# Reshaping a nanobody against a Microbacterium helix-turn-helix protein

The target is a helix-turn-helix protein from Microbacterium.

Target sequence: MPRPPASITDPQSAQKAARLGGLLGAARRSVGISQQRLAEQAGVSIGSVAKLEAGRNPEPGFFLVARVVSALSHAMSAPKRSALQADVHAFFQQ

Starting nanobody, numbered sequentially along its chain: DVQLVESGGGLVQPGGSLRLSCAASGRTISTDAMGWFRQAPGKEREFVVAINWRGITEDAVSLEGRFTISRDNAKNTVYLQINSLRPEDTAVYYCASSRSRFGIVLAEEDDYDYWGQGTLVTVSS

This is the structural model for those sequences.
Amino acid sequence: MPRPPASITDPQSAQKAARLGGLLGAARRSVGISQQRLAEQAGVSIGSVAKLEAGRNPEPGFFLVARVVSALSHAMSAPKRSALQADVHAFFQQ
Amino acid sequence: DVQLVESGGGLVQPGGSLRLSCAASGRTISTDAMGWFRQAPGKEREFVVAINWRGITEDAVSLEGRFTISRDNAKNTVYLQINSLRPEDTAVYYCASSRSRFGIVLAEEDDYDYWGQGTLVTVSS
Repeated sequence: MPRPPASITDPQSAQKAARLGGLLGAARRSVGISQQRLAEQAGVSIGSVAKLEAGRNPEPGFFLVARVVSALSHAMSAPKRSALQADVHAFFQQ
Repeated sequence: DVQLVESGGGLVQPGGSLRLSCAASGRTISTDAMGWFRQAPGKEREFVVAINWRGITEDAVSLEGRFTISRDNAKNTVYLQINSLRPEDTAVYYCASSRSRFGIVLAEEDDYDYWGQGTLVTVSS
């Protein structure tokens, strides 16, 4: 049974989901890995990564985001890692 | 929407320098992420250098620091300074922009939504 797509019907939720998805997609591309490789490294399904990056997950679980950010951070230089962490922090401070 | 127009390409000798311009119209790009890419004949388009919305830059390590991006907000324009030109720098150079205001520097084609038509740089052999 499909759940309602809350991010699609609420402009604010849709914008937040798109910003987070855009950020994580850009971070993944900057480390040069596929969605499948990121899913493997984060220990989550490829569908979860794809949905998250597409902005179609309006209320992602804390642990999903934490796993993805941790996997990305592991592949990053210290400056890139700090920039990603600041961007993620700013997203949750809204 | 934004339109990006590259200019400044041409024929140059090895060891020379060249500055490319990317003039933007339709929207102010002062806080856009901006990037330069290039495509040599028969090759895939590759990242050269980019600047994020706060002015932090990152370049492709393989290019050995010979490429510098800068932004002139008064002219709504970004530049690519190319130094110590080599024959392998022969390519069509493209400017790209994204409205994303991320602290990470955007280094991949898929990060950018708007693209210019390209300007050809030919370095004689």

All structures and outcomes here are computed predictions, with no experimental check behind them.

## The CDR3 loop and the target's helices

The first mutant changes E to Y at position 58, I to D at position 104 and D to F at position 110. It is predicted to bind far worse than the starting nanobody, our baseline. Originally, the binder's E58 in CDR2 forms a salt bridge with target K80. In CDR3, D110 rests against target R29, and I104 nestles among target L23, A26, A27, A83 and L84. Removing a salt bridge and putting a charge in that hydrophobic patch could both be costly.

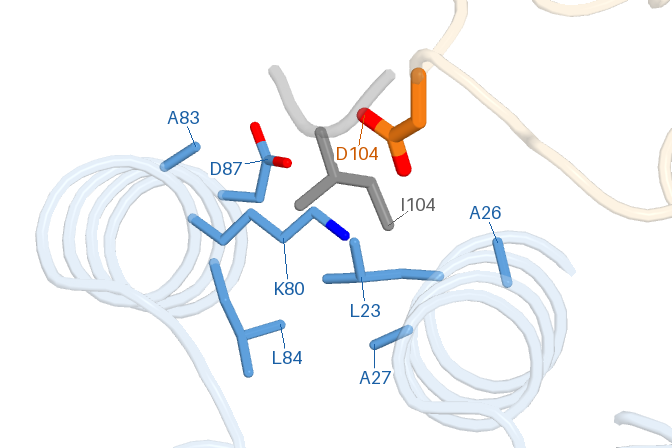
I to D at position 104, overlaid on the baseline pose, with the old side chain gray, the new one orange and target residues, including L23, A83 and L84, blue. Here and below, any dashes link polar atoms that lie close in one sampled model; some don't hold up in repeat predictions, and the text doesn't count them.

Changing F to I at position 102 makes the modelled interaction much weaker. The binder's F102 lies against target G22 and L23, whereas the mutant cannot be placed reliably. Glycine leaves a helix surface exposed, which may suit a flat ring better than a branched side chain.

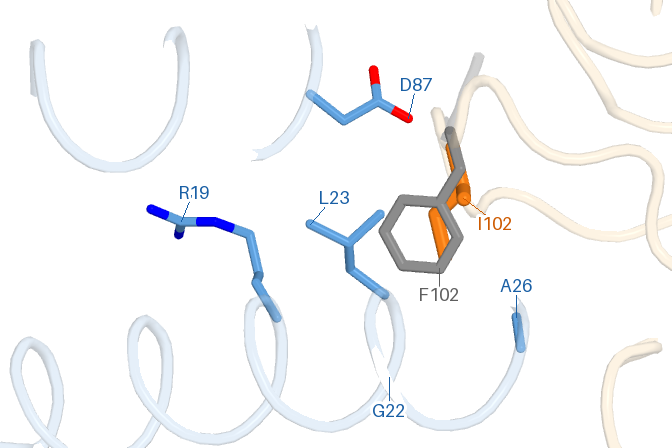
F to I at position 102, beside target R19, G22 and L23.

With D to E at position 111, predicted binding is greatly reduced. The binder's D111 touches target A26 and forms a salt bridge with R29. The new contacts are uncertain, but glutamate keeps the charge and adds one carbon, so length seems to matter here.

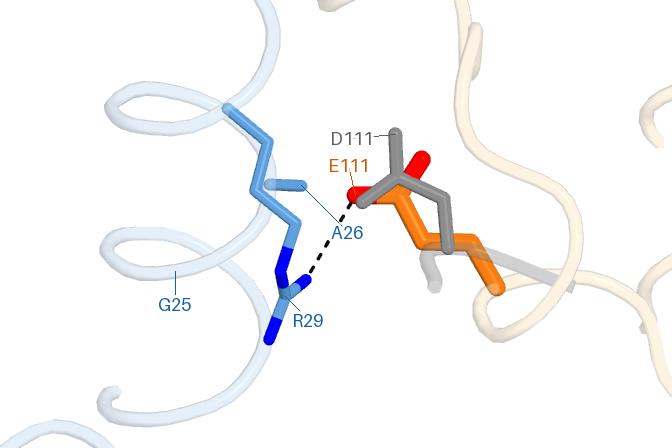
D to E at position 111, near target G25, A26 and R29.

The next mutant combines G to E at position 103, I to V at position 104 and L to K at position 106, and the modelled interface deteriorates sharply. In the baseline, the backbones of G103 and I104 hydrogen-bond to target D87, while L106 only grazes target A26. Glutamate might repel D87 and valine might underfill the hydrophobic patch, though no dependable structure shows either.

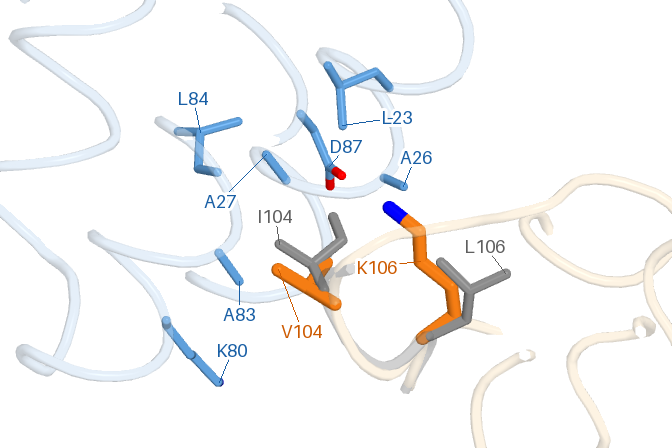
I to V at position 104 and L to K at position 106, overlaid on the baseline pose near target A26, L84 and D87.

Together, I to R at position 104, E to D at position 108 and D to R at position 111 are expected to hurt badly. The binder's E108 and D111 both meet target R29 in the baseline. The new arrangement is unresolved, but one arginine would probably face that like charge and the other a nonpolar surface.

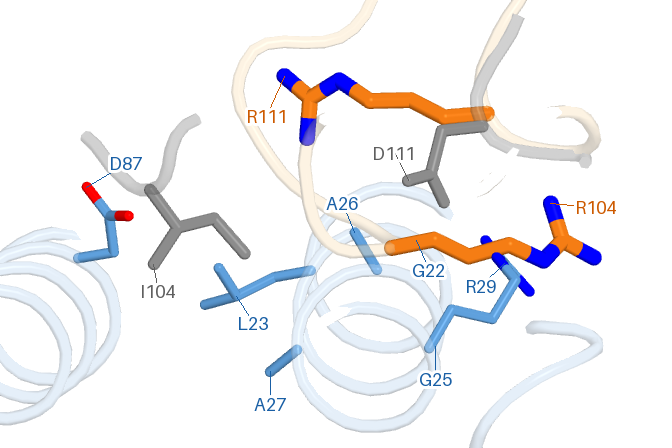
I to R at position 104 and D to R at position 111, overlaid on the baseline pose near target L23, A26 and R29.

## Along the helix from target R19 to R29

Swapping F to Y at position 102 leaves predicted binding essentially unchanged. Tyrosine keeps the ring against target G22 and L23, reaches R19, and hydrogen-bonds to the backbone of R19 and L23. Those bonds may only repay the cost of taking the hydroxyl out of water. The baseline keeps F102.

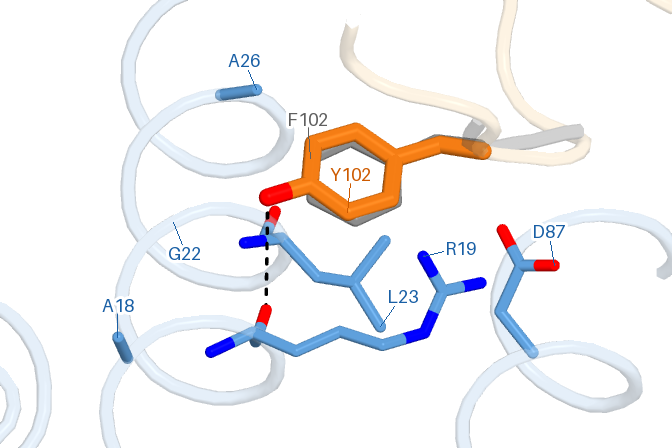
F to Y at position 102, alongside target R19, G22 and L23.

A mutant with E to Q at position 108 is predicted to bind about as well as the baseline. Glutamine leans on target R29 as glutamate does, suggesting that this negative charge is dispensable. Elsewhere, the binder's I104 loses its backbone hydrogen bond to target D87. The mutation is not kept.

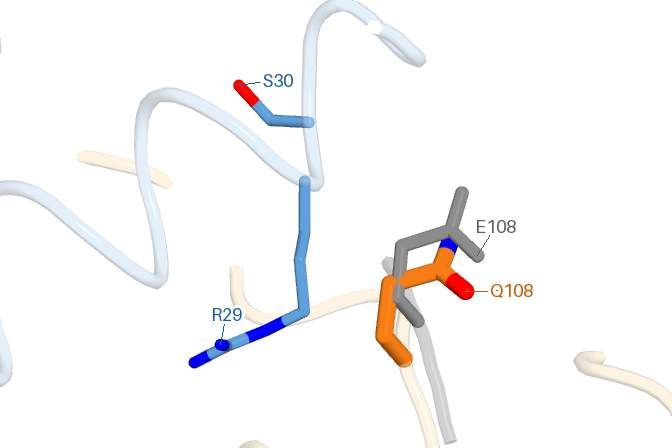
E to Q at position 108, next to target R29 and S30.

## The hydrophobic patch and its neighbours

Combining I to T at position 104, D to F at position 110 and D to N at position 111 greatly weakens the modelled interaction. No clear binding mode emerges. Threonine brings a hydroxyl to the nonpolar site around target L23 and L84, and the other mutations remove two negative charges beside target R29. Any of these could contribute.

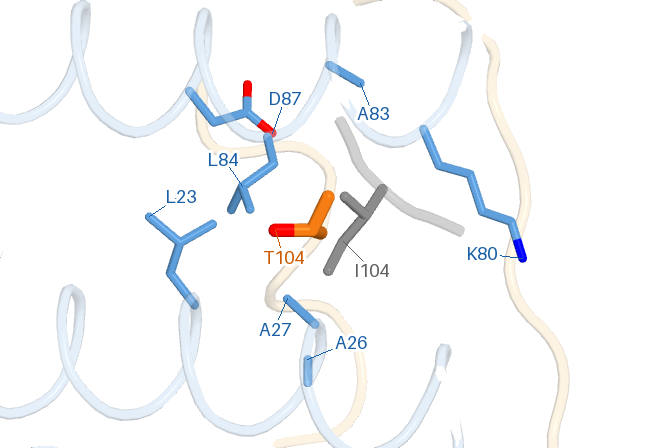
I to T at position 104, among target L23, A27, A83 and L84.

Next come E to Y at position 58, F to L at position 102 and L to I at position 106. Predicted binding falls steeply. With the new contacts unknown, the likelier causes are losing the salt bridge to target K80 and the ring over target G22, since the binder's L106 hardly reaches the target.

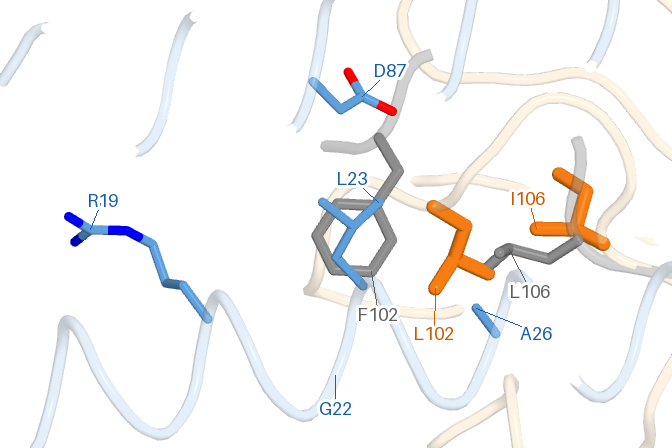
F to L at position 102 and L to I at position 106, overlaid on the baseline pose near target G22, L23 and A26.

On its own, I to G at position 104 is expected to hurt a great deal. Glycine removes the side chain spanning target L23 and L84, and the nanobody has no well-defined placement. This suggests that position 104 is an anchor, although added loop flexibility may also count.

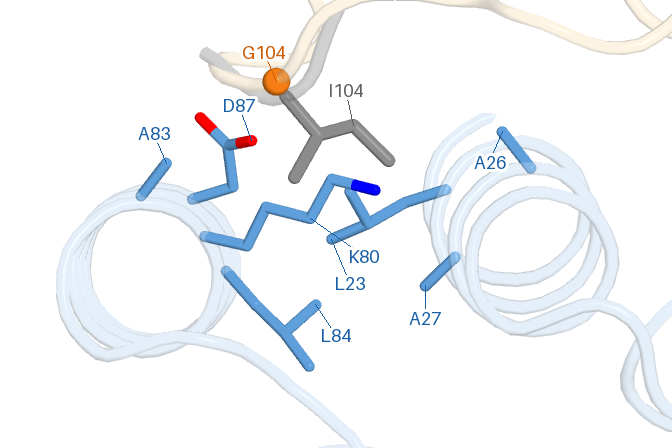
I to G at position 104, overlaid on the baseline pose among target L23, A83 and L84.

With G to H at position 103, L to W at position 106 and D to W at position 111, the modelled interface deteriorates severely. The binder gives up its salt bridge to target R29 and must accommodate three bulky rings. Where they sit is unclear, and their effects cannot be separated.

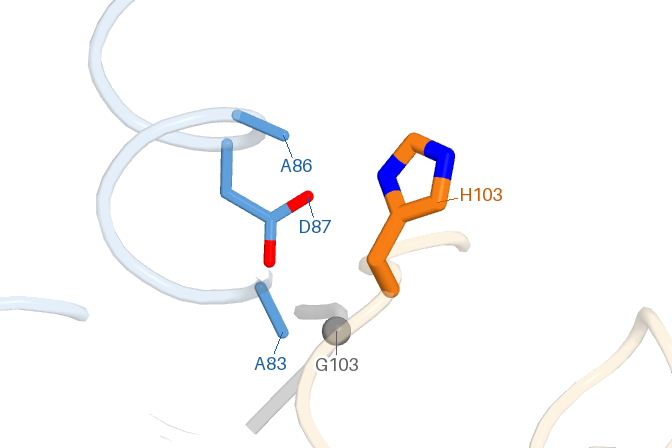
G to H at position 103, beside target A83, A86 and D87.

Another mutant carries F to L at position 102, L to A at position 106 and D to N at position 111. It is predicted to bind much worse. Its geometry is uncertain, but leucine stays hydrophobic and asparagine is about the size of aspartate, hinting that what is missing is the ring at target G22, the charge at target R29, or both.

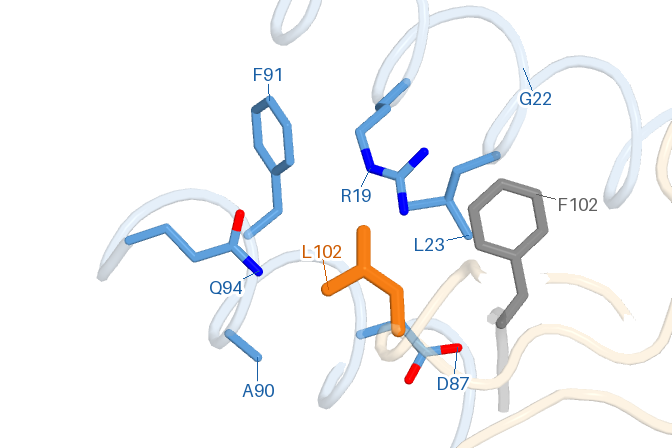
F to L at position 102, with target R19, G22, L23 and F91.

Changing F to W at position 102 reduces predicted binding, though less drastically than isoleucine does. The baseline's packing against target G22 and L23 gives way to an uncertain fit. Being aromatic may count for something, but the double ring is perhaps too large.

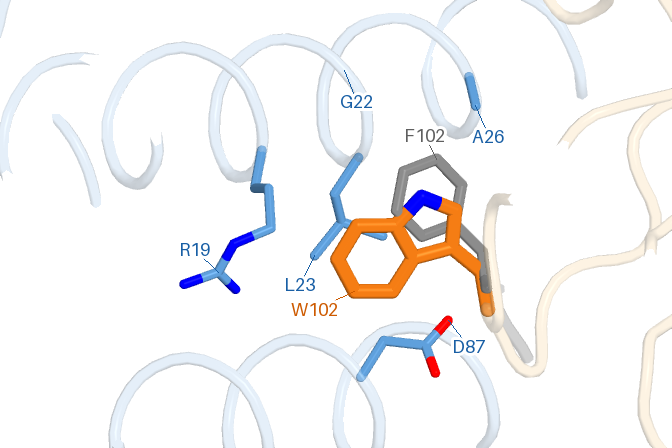
F to W at position 102, near target G22, L23 and A26.

## Between target D87 and R29

With G to M at position 103, the modelled interaction gets stronger. Methionine retains the backbone hydrogen bond to target D87 and adds packing against target A83 and D87, which glycine cannot offer. That apparently outweighs the binder's I104 easing away from target A26 and A27. This mutant becomes the baseline.

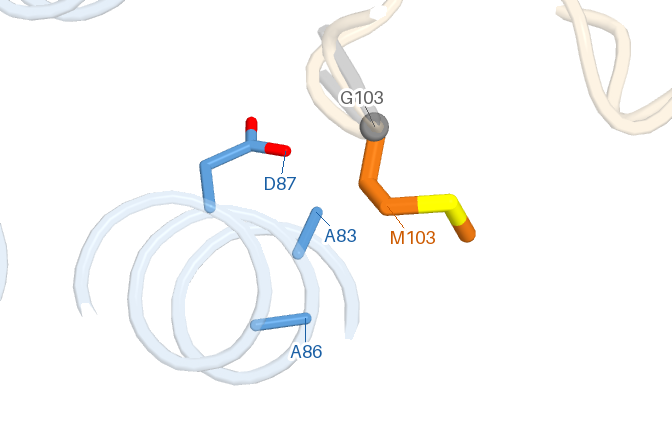
G to M at position 103, alongside target A83, A86 and D87.

On that background, F to R at position 102 is predicted to bind far worse. The baseline's ring covers target G22, L23 and A26, while the mutant has no trustworthy placement. A flexible, charged side chain is probably a poor match for this nonpolar surface, and F102 stays.

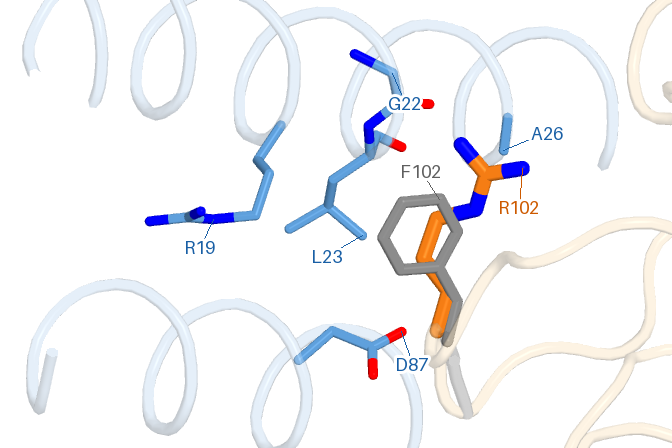
F to R at position 102, overlaid on the baseline pose near target R19, G22 and L23.

Changing E to S at position 108 greatly improves predicted binding. Serine still touches target R29, and the binder's I104 regains contact with target A26. A smaller residue may let the loop settle better, but the contacts alone do not explain so large a gain. S108 joins M103 in the baseline.

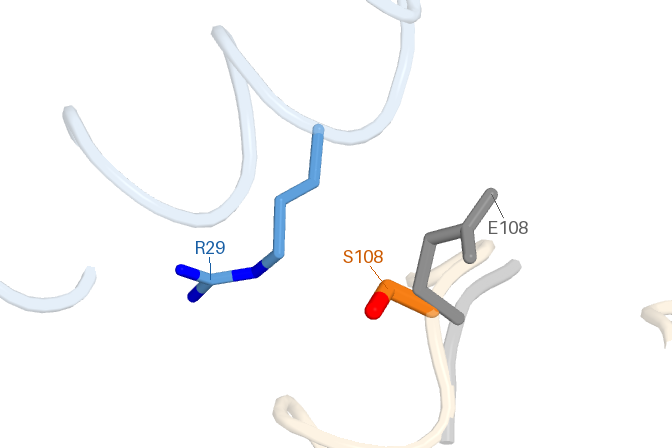
E to S at position 108, beside target R29.

Adding R to S at position 101, I to F at position 104 and A to T at position 107 is expected to help. The baseline's I104 contacts target A26, A27, A83 and L84. Phenylalanine gives up A26 but adds L23, S30, M76 and K80, keeping the backbone bond to D87. Where the binder's R101 only brushes target D87, S101 makes a backbone hydrogen bond to target R19, which F102 now touches too. Position 107 still just skims target S30. Fuller packing at 104 is a plausible cause, but no mutant isolates it, and all three mutations are kept.

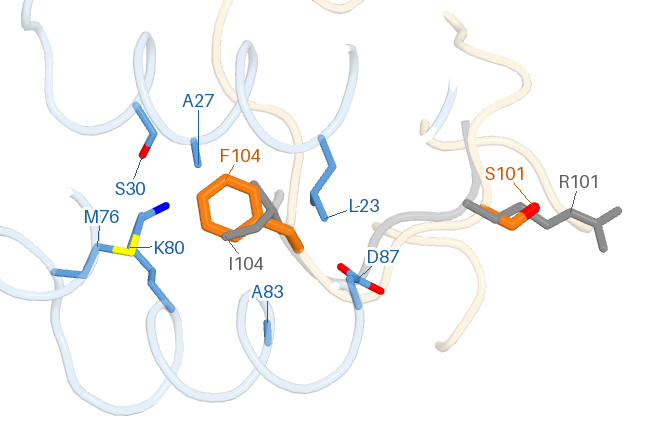
I to F at position 104 and R to S at position 101, with target L23, M76, K80 and D87.

## What this target wants from a binder

The best design carries S101, M103, F104, T107 and S108. It has a confidently modelled interface and is predicted to bind far better than the starting nanobody.

Its sequence: DVQLVESGGGLVQPGGSLRLSCAASGRTISTDAMGWFRQAPGKEREFVVAINWRGITEDAVSLEGRFTISRDNAKNTVYLQINSLRPEDTAVYYCASSRSSFMFVLTSEDDYDYWGQGTLVTVSS

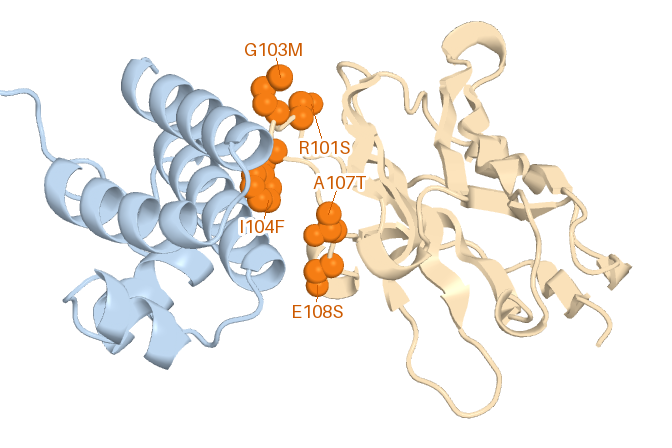
The whole final complex, with the target pale blue, the binder pale orange and side chains that differ from the start as orange spheres.

The predictions favor a hydrophobic stretch of CDR3 lying across the target's helices. Binder position 102 does best with a single aromatic ring, F or Y, over target G22 and L23. Methionine suits position 103 beside target A83, and a large nonpolar residue, I or F, suits position 104 between target L23 and L84. The backbones of 103 and 104 both hydrogen-bond to target D87.

Around that core, the favored design keeps D111 paired with target R29 and has a small serine at 108. It also retains E58 against target K80 and D110 against target R29, though neither is tested alone. The predictions argue against aliphatic, charged or oversized residues at 102, against stripping the side chain from 104, and against lengthening D111. Less directly, the combined mutants caution against polar residues at 104 and against losing the negative charge at 111.